A nanobody on the helix and strand face of an aromatic-ring-hydroxylating dioxygenase

The surface considered here belongs to an aromatic-ring-hydroxylating dioxygenase from Pseudomonadota, an enzyme family that adds oxygen to aromatic rings. The binder, a single-domain antibody (nanobody), covers a patch built from two main elements: a helix near the start of the target chain, which offers an acid and two aromatic side chains, and a strand near its end, which offers exposed backbone, a valine and an arginine. Both the structures and the outcomes below are computed, each outcome being inferred from how a structure prediction model rates the interface; nothing is measured, and whether any of these designs binds is unknown.

The target sequence is: MTMNRAGVEDFLFYEAELLDAWETEQWATLYTEDALYEVTSPACEDPAGADARNTLFLISDRIDRIRGRATRLTKKTAHAEYPRSKTRHMITNVRVTGGEGDETKARANFAVFRTKEDTSTIYMGEALFTLVETANGVRIRHKRCTLDLNSLYNQGRLTIIL

The starting nanobody sequence is: QVQLQESGGGLVQAGGSLRLSCAASGSIFSRYQAGWYRQAPGKEREFVATITSSGVTFYADSVKGRFTISRDNAKNTVYLQMNSLKPEDTAVYYCAVNKYQFDFDVESFLYWGQGTQVTVSS

Modelled complex:
Amino acid sequence: MTMNRAGVEDFLFYEAELLDAWETEQWATLYTEDALYEVTSPACEDPAGADARNTLFLISDRIDRIRGRATRLTKKTAHAEYPRSKTRHMITNVRVTGGEGDETKARANFAVFRTKEDTSTIYMGEALFTLVETANGVRIRHKRCTLDLNSLYNQGRLTIIL
Amino acid sequence: QVQLQESGGGLVQAGGSLRLSCAASGSIFSRYQAGWYRQAPGKEREFVATITSSGVTFYADSVKGRFTISRDNAKNTVYLQMNSLKPEDTAVYYCAVNKYQFDFDVESFLYWGQGTQVTVSS
């Protein structure tokens, strides 16, 4: 069954809640075995005259890497996020953009505020989702975050999950 | 620990209706996903319906259009309205809660009620 916008909204808010609570392994359980989690580079976001299929990705994780990233972020050896940042994932402007059968396509704006010690960073952009209702719950088959921040890309790596 | 108590079961003729209630003890019920599961003799416990803490509902295909799950967080209660009952709905119905949302796997639910018998005669 295709989810309506209110249901999609609540699911995306729940994903954000898990990430803000640093329940990253529970977050990973939201993804299907065939899932893809992507974050695109702002510097490569469809340059003039470039083939759209040539987008460079900061993150392009299948389920194995999604789980590995989630587990790594629970450990003290993840030095960039130990001690953990405080984050707020703001998810807005949710729209259902398509769907058929048990699959729902949606888009949202995101703004993720990250604070560690006396440093604050904002990651903002658009997220595209393919959600699926399975026998065991609602899951993410595909999530692509397109970041809008140019200057912050060149100064550091993305250390959190969007 | 959360304790759950179901009520409202009984014997009903096919085509009839019942309303199950599940009362929760504990102050954090409003944060939990709640669900109804059922178990017929000799069978595995199976998903019937869930409702997230924010009110999003999901149903097993076998009950869609006949059953309605709802919740009243002020009363710490979840309900299952069962209409157009069939003999194959005969089972012990269990209320359960899960601190995680959008997850229907029976193994994810940590707190369960004692169950209430629903028997649907032909």

Residues are numbered sequentially along each chain, not by an antibody scheme. In the starting model, two binder loops make the contacts. In CDR2, Ser54 hydrogen-bonds to target Asp10, Val56 packs against target Gly7 and Asp10, and Phe58 lies against target Glu133 and Val138. In CDR3, Tyr100 meets target Glu23 and Gln26, and the backbone of Gln101 hydrogen-bonds to target Tyr14. Phe102 sits among target Asp10, Phe11, Tyr14 and Val138, while its backbone bonds to target Val138 and Arg139. Asp103 forms a salt bridge with target Arg139, and Phe104 pairs backbone to backbone with target Asn136. Each step below is compared with the reference, meaning the best design so far.

1. Step 1 makes two replacements in CDR3, Gln101 to Ile and Phe102 to Asp. The result is a large predicted loss, and the reference stays as it was. In the reference, Gln101 touches target Tyr14 and Phe102 fills a largely nonpolar site beside target Phe11 and Val138; for the variant, the model no longer places these residues with confidence. A charged Asp is probably a poor substitute for Phe there, particularly near target Asp10, but the pair cannot be separated.

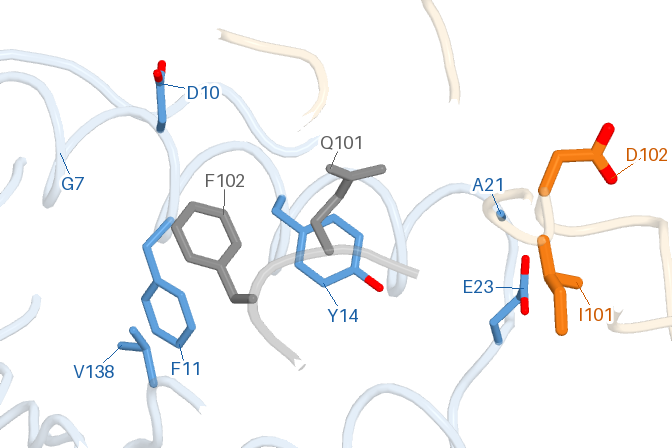
Close-up of Gln101 to Ile and Phe102 to Asp laid onto the earlier design's pose, with the old side chains gray, the new ones orange and target residues including Asp10, Phe11, Tyr14 and Val138 blue. Here and below, any dashes link polar atoms that lie close in one sampled model; only those that persist from model to model count as bonds in the text.

2. Step 2 makes one replacement, Phe104 to Trp, in CDR3. Predicted binding is stronger, and Trp104 is carried into the reference. Phe104 packs against target Asn136 and Gly137. Trp104 keeps the backbone pairing with Asn136, extends its packing to target Glu133, Ala135 and Val138, and adds a side-chain hydrogen bond to the backbone of Ala135. The neighbouring Asp105 also gains a backbone pairing with Asn136. The larger aromatic surface of Trp plausibly accounts for the gain.

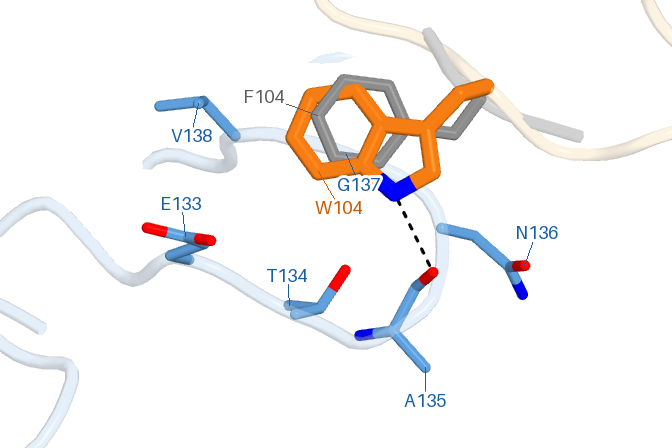
Close-up of Phe104 to Trp beside target Glu133, Ala135, Asn136, Gly137 and Val138.

3. Step 3 combines Tyr100 to Phe with Phe102 to Asp. The predicted loss is large, so neither replacement is kept. Tyr100 rests on target Gln26 in the reference, and Phe102 again occupies its site between the target's helix and strand. In the variant, neither new residue has a reliably modelled position. Putting a charge in the nonpolar site is the likelier source of trouble, since Phe100 remains aromatic, though this pair does not prove it.

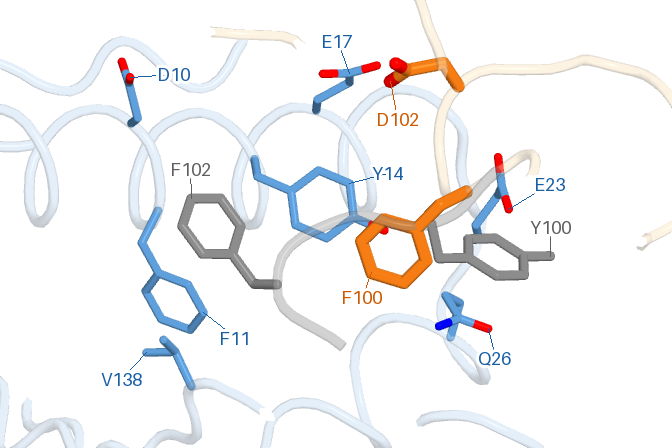
Close-up of Tyr100 to Phe and Phe102 to Asp laid onto the earlier design's pose, near target Phe11, Tyr14, Gln26 and Val138.

4. Step 4 combines Tyr100 to Ile with Asp103 to Tyr. Predicted binding is much weaker, and the reference is unchanged. Ile100 has no lasting contact with the target, whereas Tyr100 packed against Gln26. Tyr103 gives up the salt bridge with target Arg139 but finds new partners in target Tyr14, Gln26, Thr29 and Leu30. Asp105 loses its backbone pairing with Asn136. The new contacts evidently do not compensate in the model, but the two replacements share the blame.

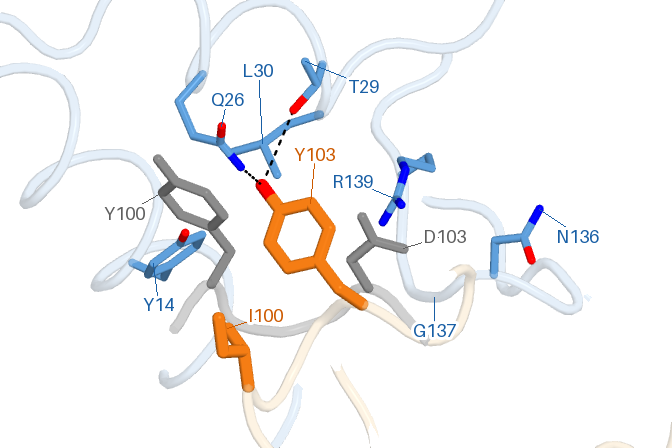
Close-up of Tyr100 to Ile and Asp103 to Tyr near target Tyr14, Gln26, Leu30, Asn136 and Arg139.

5. Step 5 combines Tyr100 to Gln with Phe102 to Arg. This brings another large predicted loss, and both replacements are dropped. The old contacts are those of step 3: Tyr100 on target Gln26, and Phe102 against target Asp10, Phe11, Tyr14 and Val138. The model gives no trustworthy placement for either new residue. Arg could in principle pair with Asp10, yet a charged side chain probably still suits the nonpolar part of this site badly.

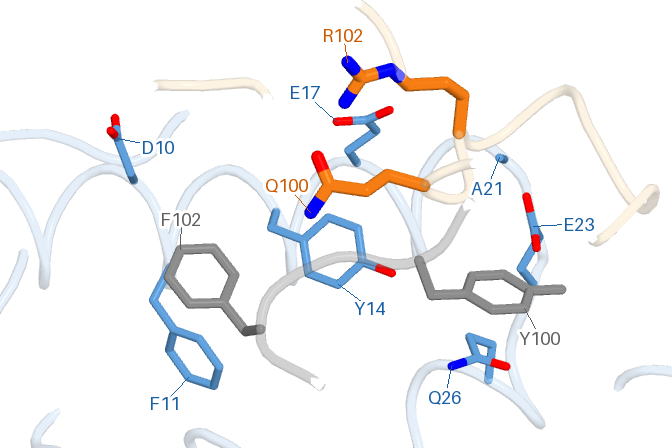
Close-up of Tyr100 to Gln and Phe102 to Arg laid onto the earlier design's pose, near target Asp10, Phe11, Tyr14 and Gln26.

6. Step 6 combines Phe58 to Trp in CDR2 with Asp105 to Tyr in CDR3. There is a predicted loss, and the reference stands. Trp58 still packs against target Val138 and exchanges its packing on Glu133 for a hydrogen bond to it. Tyr105 stays against target Asn136 but loses the backbone pairing there, and Trp104 no longer touches Glu133 or Ala135. Crowding by two larger side chains is one possible reason; which of them matters more is not resolved.

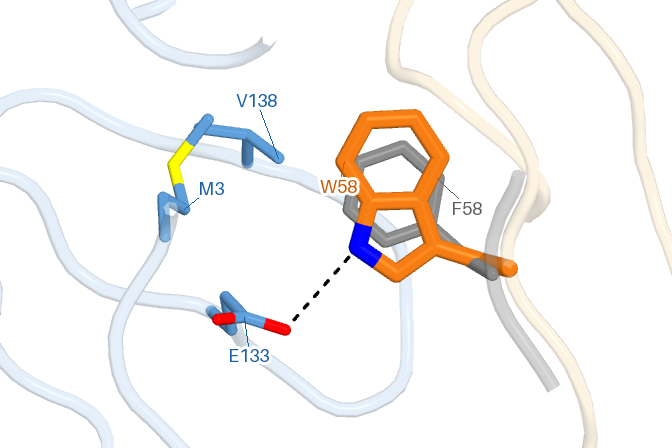
Close-up of Phe58 to Trp, one of the step's two replacements, near target Met3, Glu133 and Val138.

7. Step 7 combines Val56 to Tyr with Asp103 to Asn. Predicted binding is essentially unchanged, and the replacements are not carried forward. Tyr56 reaches target Met3, Gly7 and Val138 and hydrogen-bonds to Glu133, where Val56 had packed against Gly7 and Asp10. Asn103 loses the salt bridge with target Arg139 and keeps only slight contact nearby. Contacts gained by Tyr56 may offset that lost charge pairing, but the pair cannot show this.

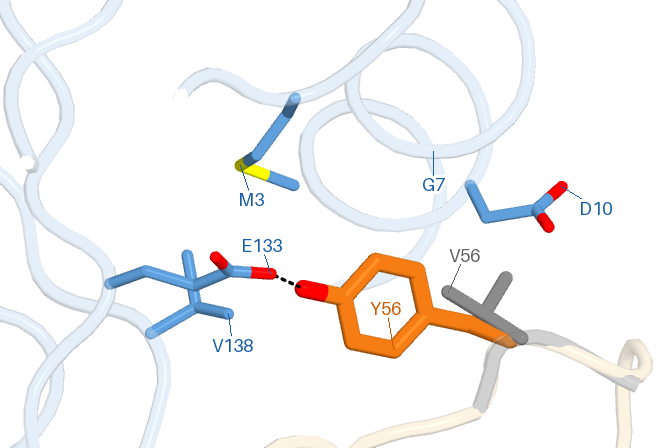
Close-up of Val56 to Tyr, one of the step's two replacements, near target Met3, Gly7, Asp10, Glu133 and Val138.

8. Step 8 makes one replacement, Tyr100 to Arg. The prediction hardly moves, and Tyr100 is retained. Both side chains pack against target Gln26, and no other contact is seen to change. Arg is long enough to preserve that packing, which fits the absence of a clear gain or loss.

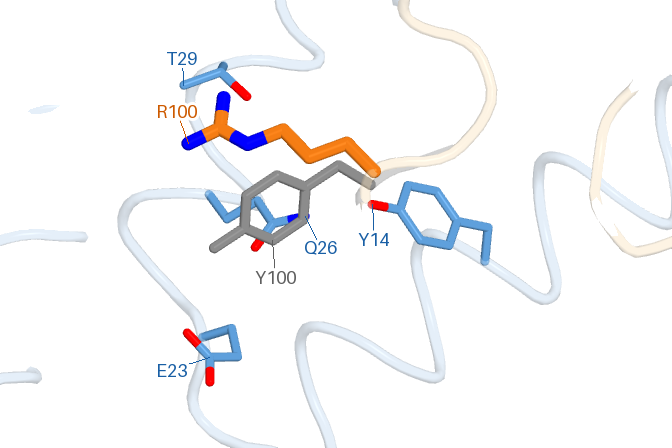
Close-up of Tyr100 to Arg near target Tyr14, Glu23, Gln26 and Thr29.

9. Step 9 makes one replacement at the same position, Tyr100 to Trp. Again there is no appreciable predicted change, and the reference keeps Tyr100. Trp100 adds packing on target Leu18 and Glu23 to that on Gln26, along with a hydrogen bond to Gln26. These extra contacts bring no predicted benefit, and the model does not show why.

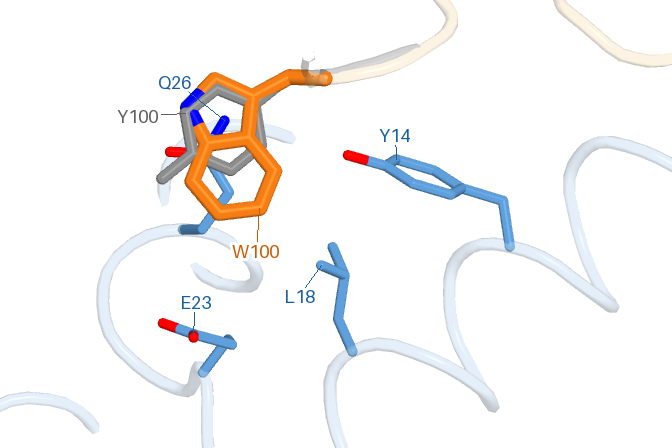
Close-up of Tyr100 to Trp near target Tyr14, Leu18, Glu23 and Gln26.

10. Step 10 makes one replacement, Tyr100 to Glu. The predicted loss is large, and the reference is unchanged. The packing on target Gln26 gives way to a model in which the new residue cannot be placed with confidence. Because this change stands alone, the loss belongs to it. Repulsion between Glu100 and the nearby acidic Glu23 of the target is a reasonable inference, and it agrees with the tolerance of Arg and Trp here.

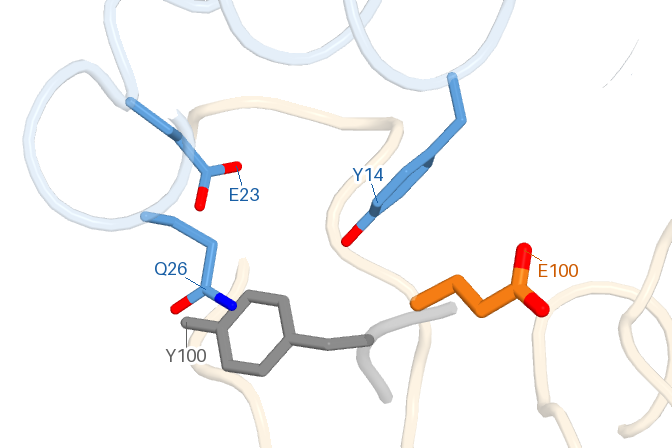
Close-up of Tyr100 to Glu laid onto the earlier design's pose, near target Tyr14, Glu23 and Gln26.

11. Step 11 combines Tyr100 to Ser with Trp104 to His. Predicted binding is much weaker, and neither replacement is kept. Ser100 makes only marginal contact with target Tyr14 and Gln26. His104 retains the backbone pairing with Asn136 and a side-chain hydrogen bond to the backbone of Ala135, but loses packing on Glu133, Ala135 and Val138. Both new side chains are smaller, so lost contact area is a likely cause, shared in unknown proportion.

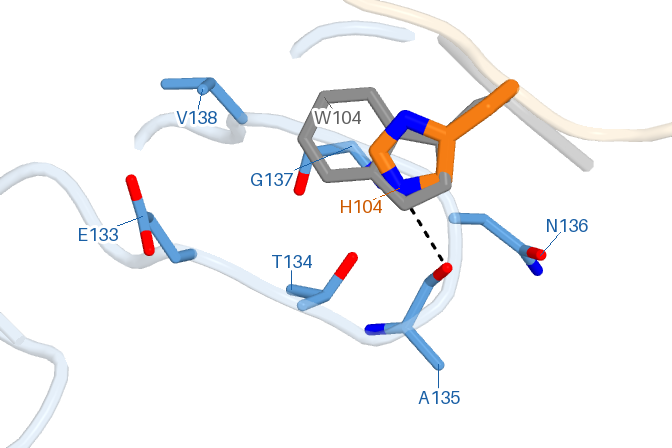
Close-up of Trp104 to His, one of the step's two replacements, near target Glu133, Ala135, Asn136, Gly137 and Val138.

12. Step 12 combines Val56 to Thr in CDR2 with Asp105 to Asn in CDR3. There is a predicted gain, and both replacements enter the reference. Thr56 hydrogen-bonds to target Asp10, where Val56 could only pack. Thr52 gains a bond to the same acid as Ser54 loses its own. Asn105 still packs against target Asn136 but without the backbone pairing. The polar Thr is a plausible contributor beside Asp10, though the gain cannot be assigned to either replacement.

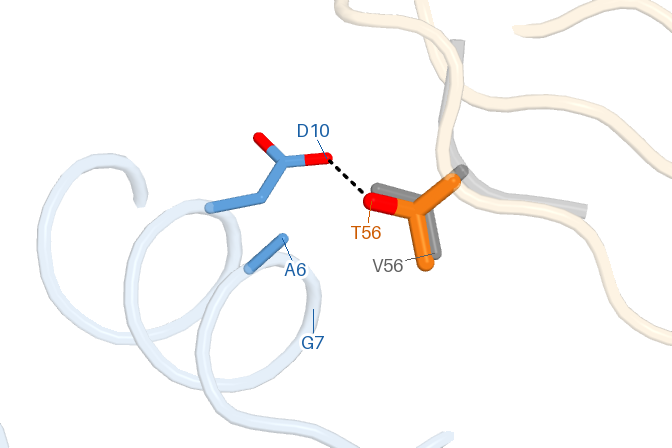
Close-up of Val56 to Thr, one of the step's two replacements, near target Ala6, Gly7 and Asp10.

13. Step 13 makes one replacement, Trp104 to Tyr. There is a predicted loss, and Trp104 stays. Tyr104 keeps the backbone pairing with target Asn136 and the packing on Asn136 and Gly137, but gives up Glu133, Val138 and the hydrogen bond to the backbone of Ala135. The smaller ring probably covers too little of the strand.

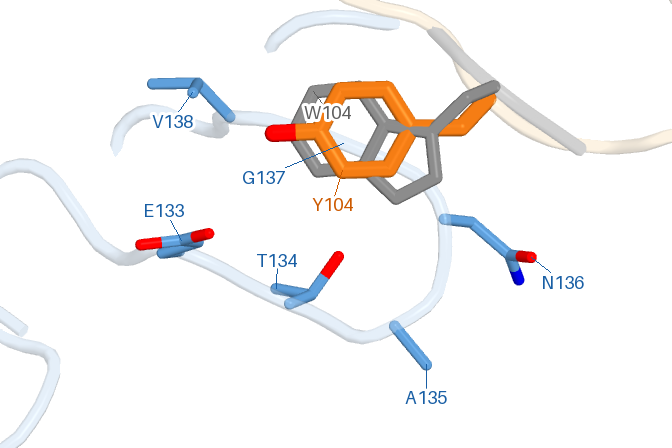
Close-up of Trp104 to Tyr near target Glu133, Ala135, Asn136, Gly137 and Val138.

14. Step 14 makes one replacement, Asp103 to Tyr. The predicted loss is large, and Asp103 stays. The salt bridge with target Arg139 disappears, Tyr103 turns to target Tyr14 and Gln26, and the whole binder shifts. Thr52 and Thr56 lose their bonds to Asp10, while Arg31 forms a salt bridge with that acid. The bulk of Tyr may be what displaces the binder, since the smaller Asn in step 7 came with no comparable loss.

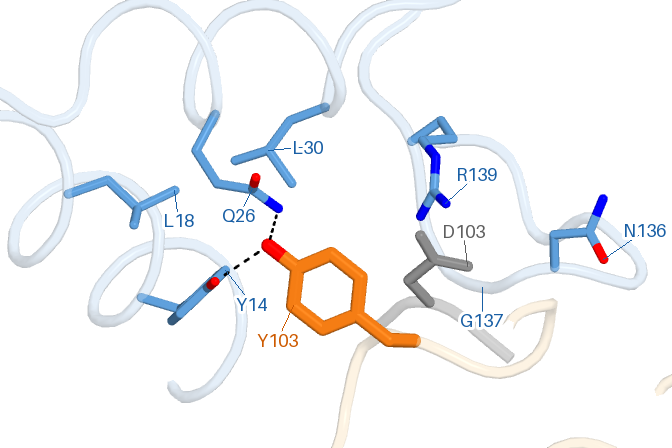
Close-up of Asp103 to Tyr near target Tyr14, Gln26, Leu30, Asn136 and Arg139.

15. Step 15 combines Phe58 to Tyr with Phe102 to Met. The predicted loss is large, and the reference is unchanged. Tyr58 keeps target Val138 but not Glu133. Met102 still packs against Asp10, Phe11 and Val138, yet loses Tyr14 and the backbone bond to Arg139. Met is nonpolar but not aromatic, which may matter beside Phe11 and Tyr14; the share due to Tyr58 is unknown.

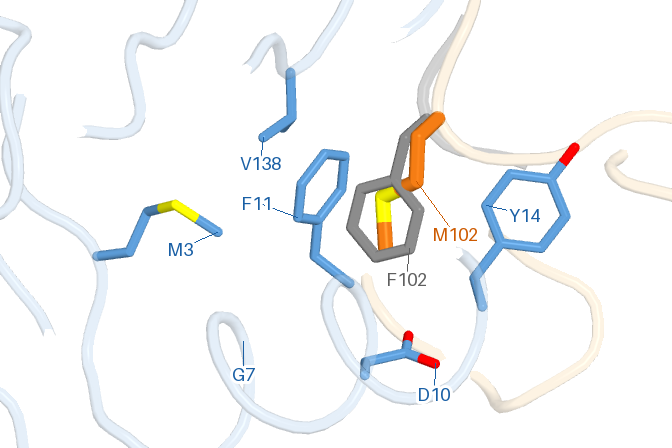
Close-up of Phe102 to Met, one of the step's two replacements, near target Asp10, Phe11, Tyr14 and Val138.

The best design overall is therefore the one reached at step 12, which carries Thr56, Trp104 and Asn105. Its predicted gain over the starting nanobody is large, and its interface is modelled with confidence.

The sequence of this best design is: QVQLQESGGGLVQAGGSLRLSCAASGSIFSRYQAGWYRQAPGKEREFVATITSSGTTFYADSVKGRFTISRDNAKNTVYLQMNSLKPEDTAVYYCAVNKYQFDWNVESFLYWGQGTQVTVSS

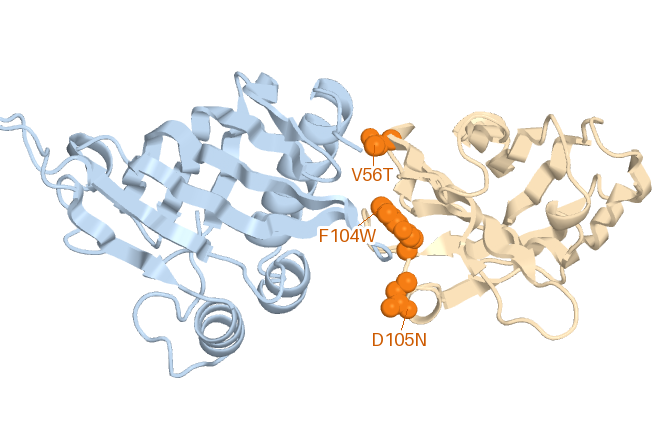
The whole final complex, with the target pale blue, the binder pale orange and the side chains that differ from the start shown as orange spheres.

What this target wants from a binder, as far as the predictions favor anything, is a CDR3 that lies along the strand from Glu133 to Arg139 and also reaches the helix. Position 104 gives the clearest lesson: it favors Trp, whose broad aromatic face covers the strand, over Phe or Tyr; His also fared badly, but alongside another change. Position 102 appears to need Phe between helix and strand. Asp, Arg and Met all accompanied large losses there, though never alone. Position 100 accepts Tyr, Arg or Trp against Gln26, while an acid near Glu23 is best avoided.

At position 103, Asp is the safe choice opposite Arg139 and bulky Tyr is to be avoided; Asn was tolerated only in company with Tyr56. In CDR2, a small polar residue such as Thr at position 56 suits Asp10, and Phe at position 58 is worth keeping, although both readings rest on paired replacements. Asn at position 105 belongs to the best design, but its own contribution remains open.